# Nanobody substitutions against a bacterial MoaD/ThiS family protein

The target is a bacterial MoaD/ThiS family protein.

Target sequence: MVQVHFTAHLQRVAPENPIDGAGSTIREVLASVFAKTPGLKTYILDDQDRLRIHIAVFLDGEHLRGSDILSQPVKPDSELYILQALSGGDN

Starting nanobody: QVQLVESGGGLVQPGGSLRLSCAASGFTDDDYAMGWFRQDPGKEREFVAALYIKYDFPAYADSVKGRFTISRDNAKNTLYLQMNNPKPEDTAVYYCARARPTRLIIRPEEVDYWGQGTQVTVSS

Here is the predicted structure of the unmutated complex.
């Protein structure tokens, strides 16, 4: 099972942290987590099921970038971190 | 132009506390990590903690989790390492660092800027 970790802001809609997900890609793992956690999907994905621009993804400790993030393969013991940027960058 | 200046090092007793500060200047963006490394003589620098500035997200080495806390004061451009319940094995020179945000556990070769270091000694 892939452990999925969220920042404190996202933890209000995800009562378990980390939470276990299943699948062979990041998209599949997130889909399994969304099934367990109603309402989380819209904070992470937009209406076209793309990763929102202010969301960062770290897989097994590495920051993923680019357009293919959700298609990246995962291992059964992978750790996935989903981080939300602070709004406004006002600091 | 980027400058990192550490302070707050010194002698501390086991079970006590000490707070390290890193005054940072010359930064113009928020897409980076700030952190602390430590080094014993003759050894490689060891990751202690980092704060991902854009996300306000901390990462810690297993050896310090639950004892050390990293934080930042944006108004003062100052990074802190609060060292609670220090142990003799925490004795080291502590370095402030700025790195590109490529990993949660930052390796020394990913650091773009180092401070001068501050000695922390935990009495045995």
């Amino acid at each position: 099972m892939v452990q999925v970790h969220f920042t404190a802001h996202l933890q209000r809609v995800a009562p378990e942290n980390p939470i276990d997900g299943a699948g062979s890609t990041i998209r599949e793992v997130l889909a399994s987590v969304f099934a367990k956690t109603p309402g989380l999907k819209t904070y992470i994905l937009d209406d076209q099921d793309r990763l929102r621009i202010h969301i960062a993804v770290f897989l097994d400790g590495e920051h993923l970038r680019g357009s293919d993030i959700l298609s990246q393969p995962v291992k059964p013991d992978s750790e996935l971190y989903i981080l939300q940027a602070l709004s406004g960058g006002d600091n | 132009q980027v400058q990192l200046v550490e302070s707050g090092g010194g002698l501390v007793q086991p079970g006590g506390s000490l707070r390290l500060s890193c005054a940072a200047s010359g930064f113009t963006d928020d897409d980076y990590a700030m952190g602390w490394f430590r080094q014993d003589p003759g050894k490689e620098r060891e990751f202690v903690a980092a704060l991902y500035i854009k996300y306000d997200f901390p990462a810690y080495a297993d050896s310090v989790k639950g004892r050390f806390t990293i934080s930042r004061d944006n108004a003062k451009n100052t990074l802190y390492l609060q060292m609670n319940n220090p142990k003799p094995e925490d004795t080291a020179v502590y370095y402030c660092a700025r790195a590109r945000p490529t990993r949660l556990i930052i390796r020394p070769e990913e650091v773009d800027y180092w401070g001068q270091g501050t000695q922390v000694t935990v009495s045995s």

Nothing here comes from a binding experiment; every structure and outcome is a prediction.

## Backbone pairing and side-chain packing in the binding loops

In round 1, K54I with T102V (numbered sequentially along the nanobody chain) has a roughly neutral influence on predicted binding. Binder position 54, in CDR2, keeps its backbone hydrogen bond to target L86, although isoleucine loses the lysine's packing against target A85. Position 102, in CDR3, likewise stays paired with the backbone of target H63. These bonds use only main-chain atoms, which may be why the side chains can change. The starting design remains the parent sequence, meaning the best so far and the basis for the next round.

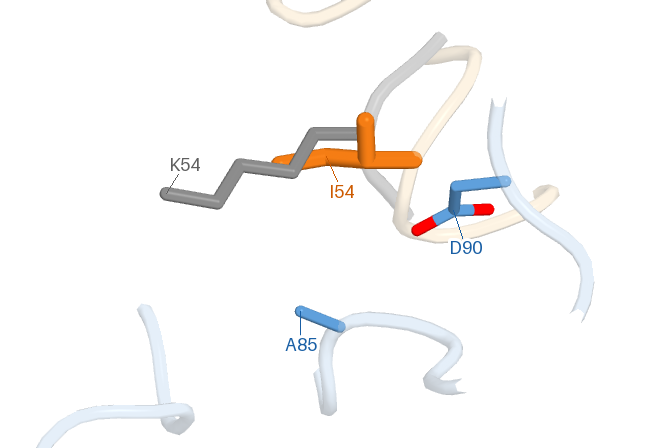
K54I beside target A85 and D90, with the old side chain in gray, the new one in orange and target residues in blue. These views use one predicted model apiece and draw its polar contacts as dashes; some don't hold up in repeat predictions, and the text doesn't count them.

After I53L and Y55D in round 2, the binder is predicted to hold the target far more loosely than the parent sequence does. In the parent's CDR2, I53 only grazes target L86, while Y55 lies against target A56, L83, Q84 and A85. The variant cannot be placed reliably on the target, so its contacts are unknown. Putting a charge in place of a ring on that largely nonpolar patch is the likelier cause, but this round cannot separate the substitutions. Both are dropped.

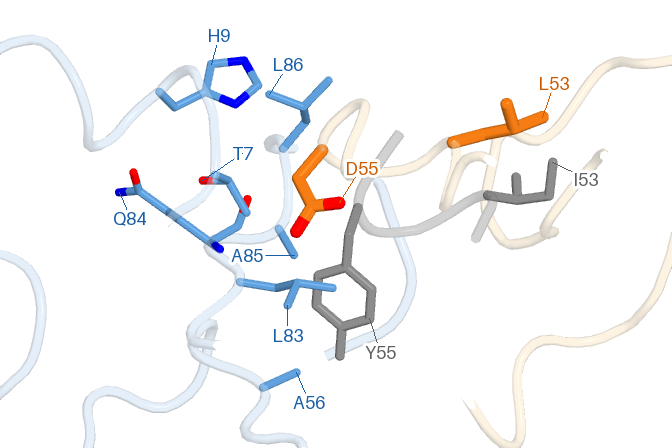
Y55D and I53L, with target residues including A56, L83, Q84, A85 and L86.

For Y52F in round 3, the computed binding verdict is favorable. This CDR2 residue rests against target F58 both before and after, so the contacts alone do not explain the gain. Only the hydroxyl is removed, and a plain ring may sit more comfortably here because it has no polar group to strip of water. F52 joins the parent sequence.

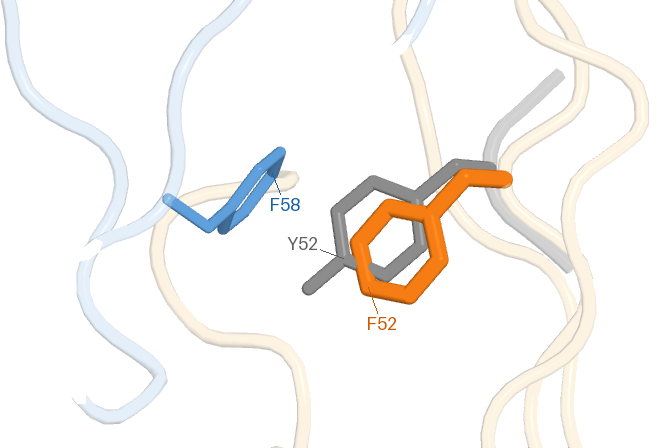
Y52F next to target F58.

In round 4, Y55R makes predicted binding much weaker. Arginine still reaches target A56, L83 and A85, but it loses Q84, and the neighboring binder K54 comes away from target A85. A flexible, charged chain seems a poor substitute for a flat ring on this surface, so the parent keeps Y55.

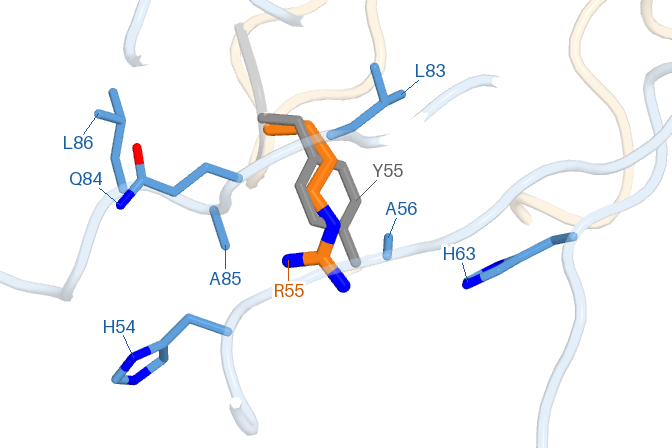
Y55R among target A56, L83, Q84, A85 and nearby residues.

## Around target F58 and Y81

Round 5 places P101I in CDR3, and this favors binding in the model. Proline offers a backbone hydrogen bond to target H63. Isoleucine instead packs against target F58 and H63, and its backbone bonds to target R65. The branched hydrocarbon probably covers surface that proline leaves open, and removing the proline ring may also let the loop settle differently. I101 is carried forward alongside F52.

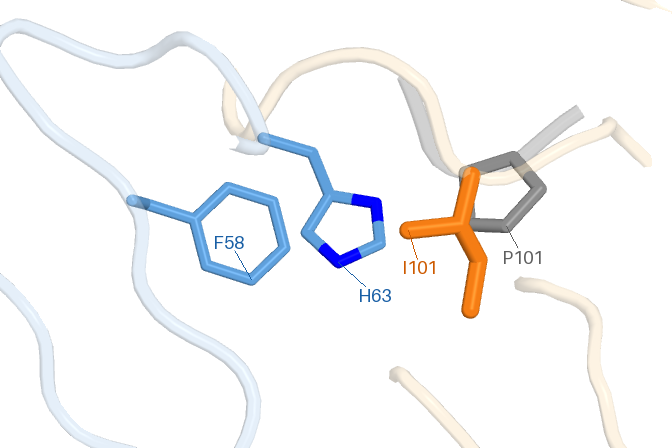
P101I with target F58 and H63.

With D29Q and F57V in round 6, the binder's expected grip is far looser than that of the parent sequence. Position 29, in CDR1, has no lasting contact with the target as either residue. In CDR2, F57 spans target T7, Y81 and L83, whereas valine reaches only L83. That points to the missing ring as the main cost, although neither substitution is tested alone. Neither is kept.

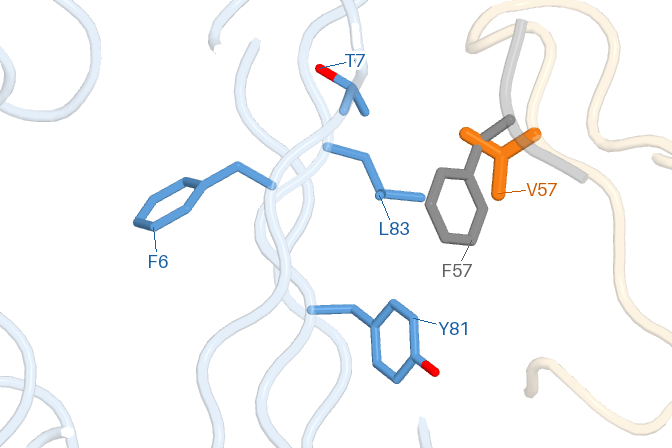
F57V near target F6, T7, Y81 and L83.

Looking at F52V in round 7, the predicted verdict is unfavorable. The binder's phenylalanine lies against target F58, but valine makes no consistent contact with the target. Being hydrophobic is apparently not enough when the side chain is too short to bridge the gap. F52 stays.

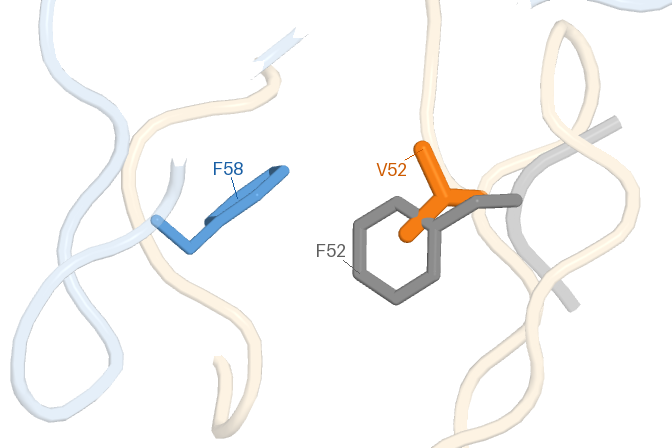
F52V opposite target F58.

F52N, in round 8, makes modelled binding much weaker. Asparagine only brushes target F58, and binder F57 also loses its contact with target T7. The penalty is larger than with valine, plausibly because asparagine both gives up the ring and brings a polar amide to a nonpolar spot. That reading also fits phenylalanine's advantage over tyrosine. The parent sequence is unchanged.

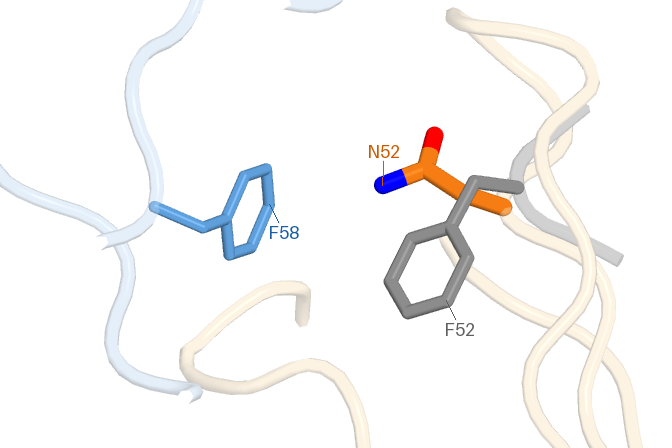
F52N alongside target F58.

## CDR3 along target G61 to H63

In round 9, R103K within CDR3 is predicted to strongly disfavor binding. Arginine forms a salt bridge with target E62, and lysine keeps that bridge and even packs against the same residue, so the contacts do not account for the loss. One possibility is that arginine's flat guanidinium group pairs with a carboxylate in a geometry that lysine's amine cannot match. R103 is retained.

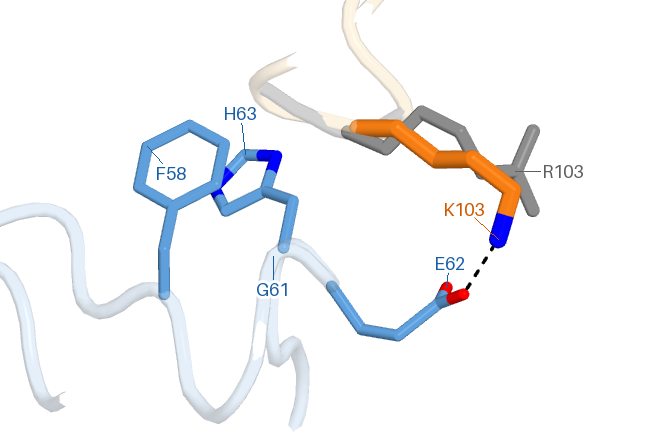
R103K with target F58, G61, E62 and H63.

After T102I and L104V in round 10, the modelled binder holds on more loosely than the parent sequence. Position 102 keeps its backbone bond to target H63, and binder I101 gains one to that residue too. At 104, valine preserves the packing against target F58 and G61 and the backbone bond to G61, but it no longer reaches target Y81. Leucine's extra length may be what matters, though a cost from T102I cannot be excluded. The pair is discarded.

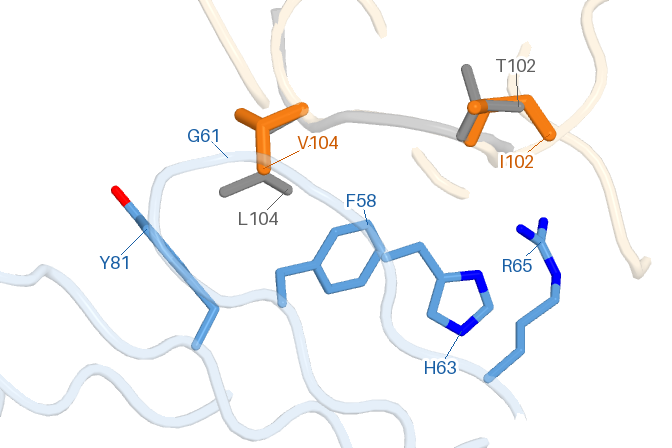
L104V and T102I beside target F58, G61, H63, R65 and Y81.

## CDR2 along target L83 to L86

For Y55D alone, in round 11, the computed verdict is strongly unfavorable. Aspartate still touches target L83 and picks up a hydrogen bond to the backbone of target A85, but the packing against target A56, Q84 and A85 disappears. The new bond presumably cannot repay the lost surface and the cost of partly burying a charge. Y55D is rejected, and it may well explain much of the result in round 2.

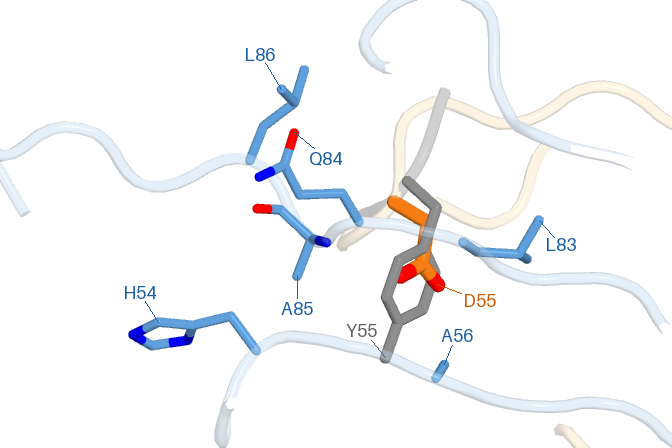
Y55D among target H54, A56, L83, Q84, A85 and L86.

In round 12, K54R with T102V makes predicted binding stronger. Arginine keeps lysine's packing against target A85 and the backbone bond to target L86, while valine keeps threonine's backbone bond to target H63. The unchanged contacts leave the gain unexplained. T102V also appears in the neutral pair of round 1, but with a different partner and parent, so neither substitution can take the credit alone. Both enter the parent sequence.

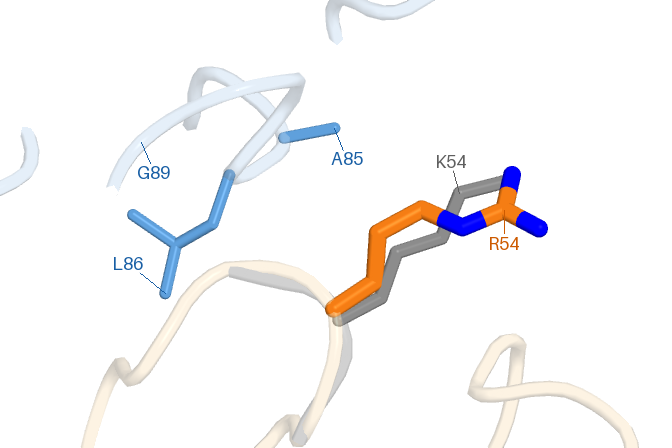
K54R near target A85, L86 and G89.

Round 13 puts Y55S in CDR2, which disfavors binding in the prediction. Of the patch that tyrosine covers, target A56, L83, Q84 and A85, serine touches only L83. The loss is milder than with aspartate or arginine, although those were tried on earlier parents. A reasonable inference is that removing the ring costs something and adding a charge of either sign costs more. Y55 stays.

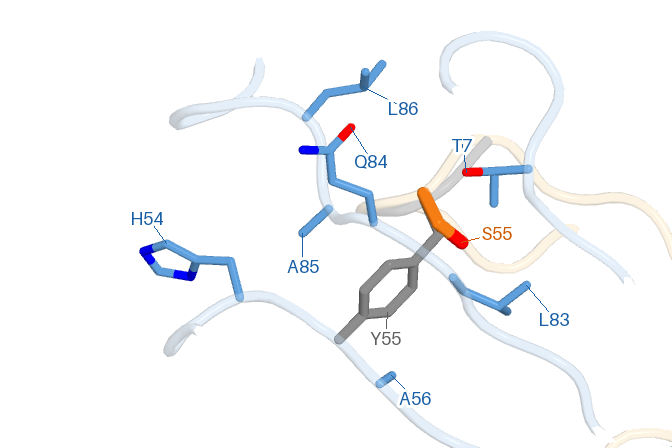
Y55S with target A56, L83, Q84, A85 and their neighbors.

With R54G and Y55S together in round 14, the binder is expected to hold on far more loosely than the parent sequence. Serine again meets only target L83. Glycine preserves the backbone bond to target L86 but gives up arginine's packing against target A85. Since round 13 tests Y55S alone on the same parent, the extra damage traces to R54G, perhaps through that lost packing and a floppier loop. Neither substitution goes forward.

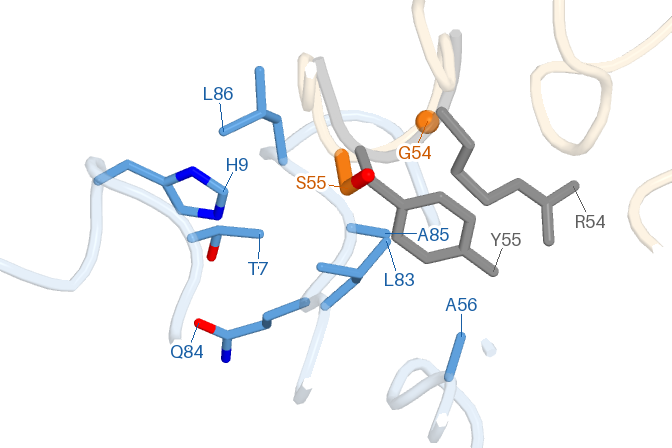
Y55S and R54G, with target residues including A56, L83, Q84, A85 and L86.

## The CDR3 main chain at target E62 and H63

Looking at R103P in round 15, the predicted verdict is strongly unfavorable. In the current parent, arginine both packs against target E62 and forms a salt bridge with it. The proline variant yields no trustworthy bound arrangement to inspect. Proline cannot supply the positive charge, and it may also distort the main chain between binder residues 102 and 104, which both bond to the target's backbone. The parent keeps R103.

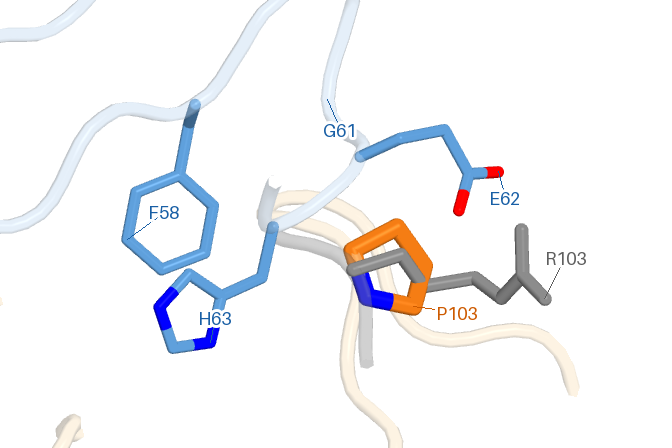
R103P beside target F58, G61, E62 and H63.

In round 16, V102P makes computed binding weaker. The backbone bond to target H63 survives, but contacts shift around it. Binder I101 stops packing against H63 and gains a backbone bond to it, while binder F52 picks up target L83. Proline's rigid ring may nudge the loop into a poorer fit that the new contacts do not make up for. V102 is retained.

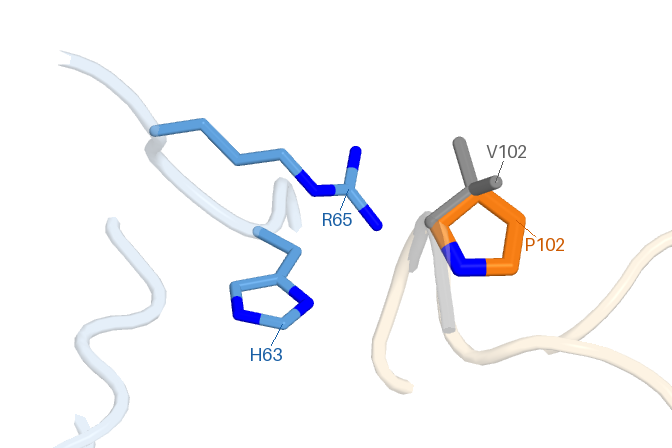
V102P next to target H63 and R65.

## The whole interface

The best design is the parent sequence from round 12, carrying Y52F, K54R, P101I and T102V. It is predicted to bind far better than the starting nanobody, and its interface is modelled with confidence.

Final nanobody: QVQLVESGGGLVQPGGSLRLSCAASGFTDDDYAMGWFRQDPGKEREFVAALFIRYDFPAYADSVKGRFTISRDNAKNTLYLQMNNPKPEDTAVYYCARARIVRLIIRPEEVDYWGQGTQVTVSS

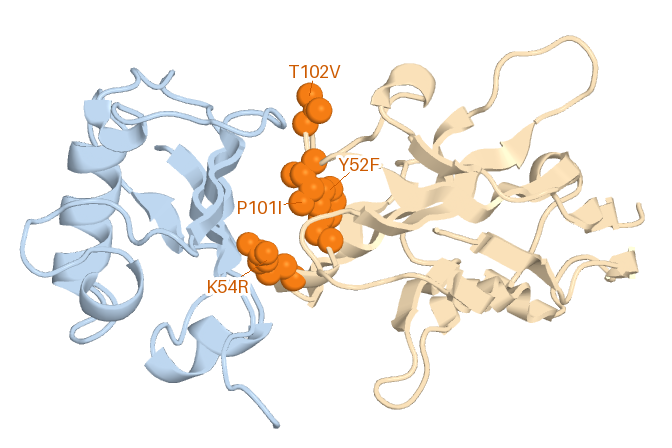
The final complex, with the target in pale blue, the binder in pale orange and side chains that differ from the start as orange spheres.

Against this target, the predictions favor large aromatic and aliphatic side chains with enough reach to cover its nonpolar surface. In CDR2, that means F52 against target F58, Y55 across target A56 and L83 to A85, and probably a ring at 57 to span target T7, Y81 and L83. In CDR3, it means I101 against target F58 and H63, and probably leucine at 104 to extend to target Y81.

Around that core, the favored design pairs binder positions 54, 102 and 104 with the backbone of target L86, H63 and G61, respectively. R54 and V102 are favored as a pair, and binder position 103 calls for arginine facing target E62, with even lysine a poor replacement.

The predictions argue against small or polar residues at binder position 52, small or charged ones at 55, proline at 102 or 103, and glycine at 54, at least alongside S55. They also caution against judging a substitution by one preserved hydrogen bond or salt bridge, since several variants keep theirs and are still predicted to bind worse.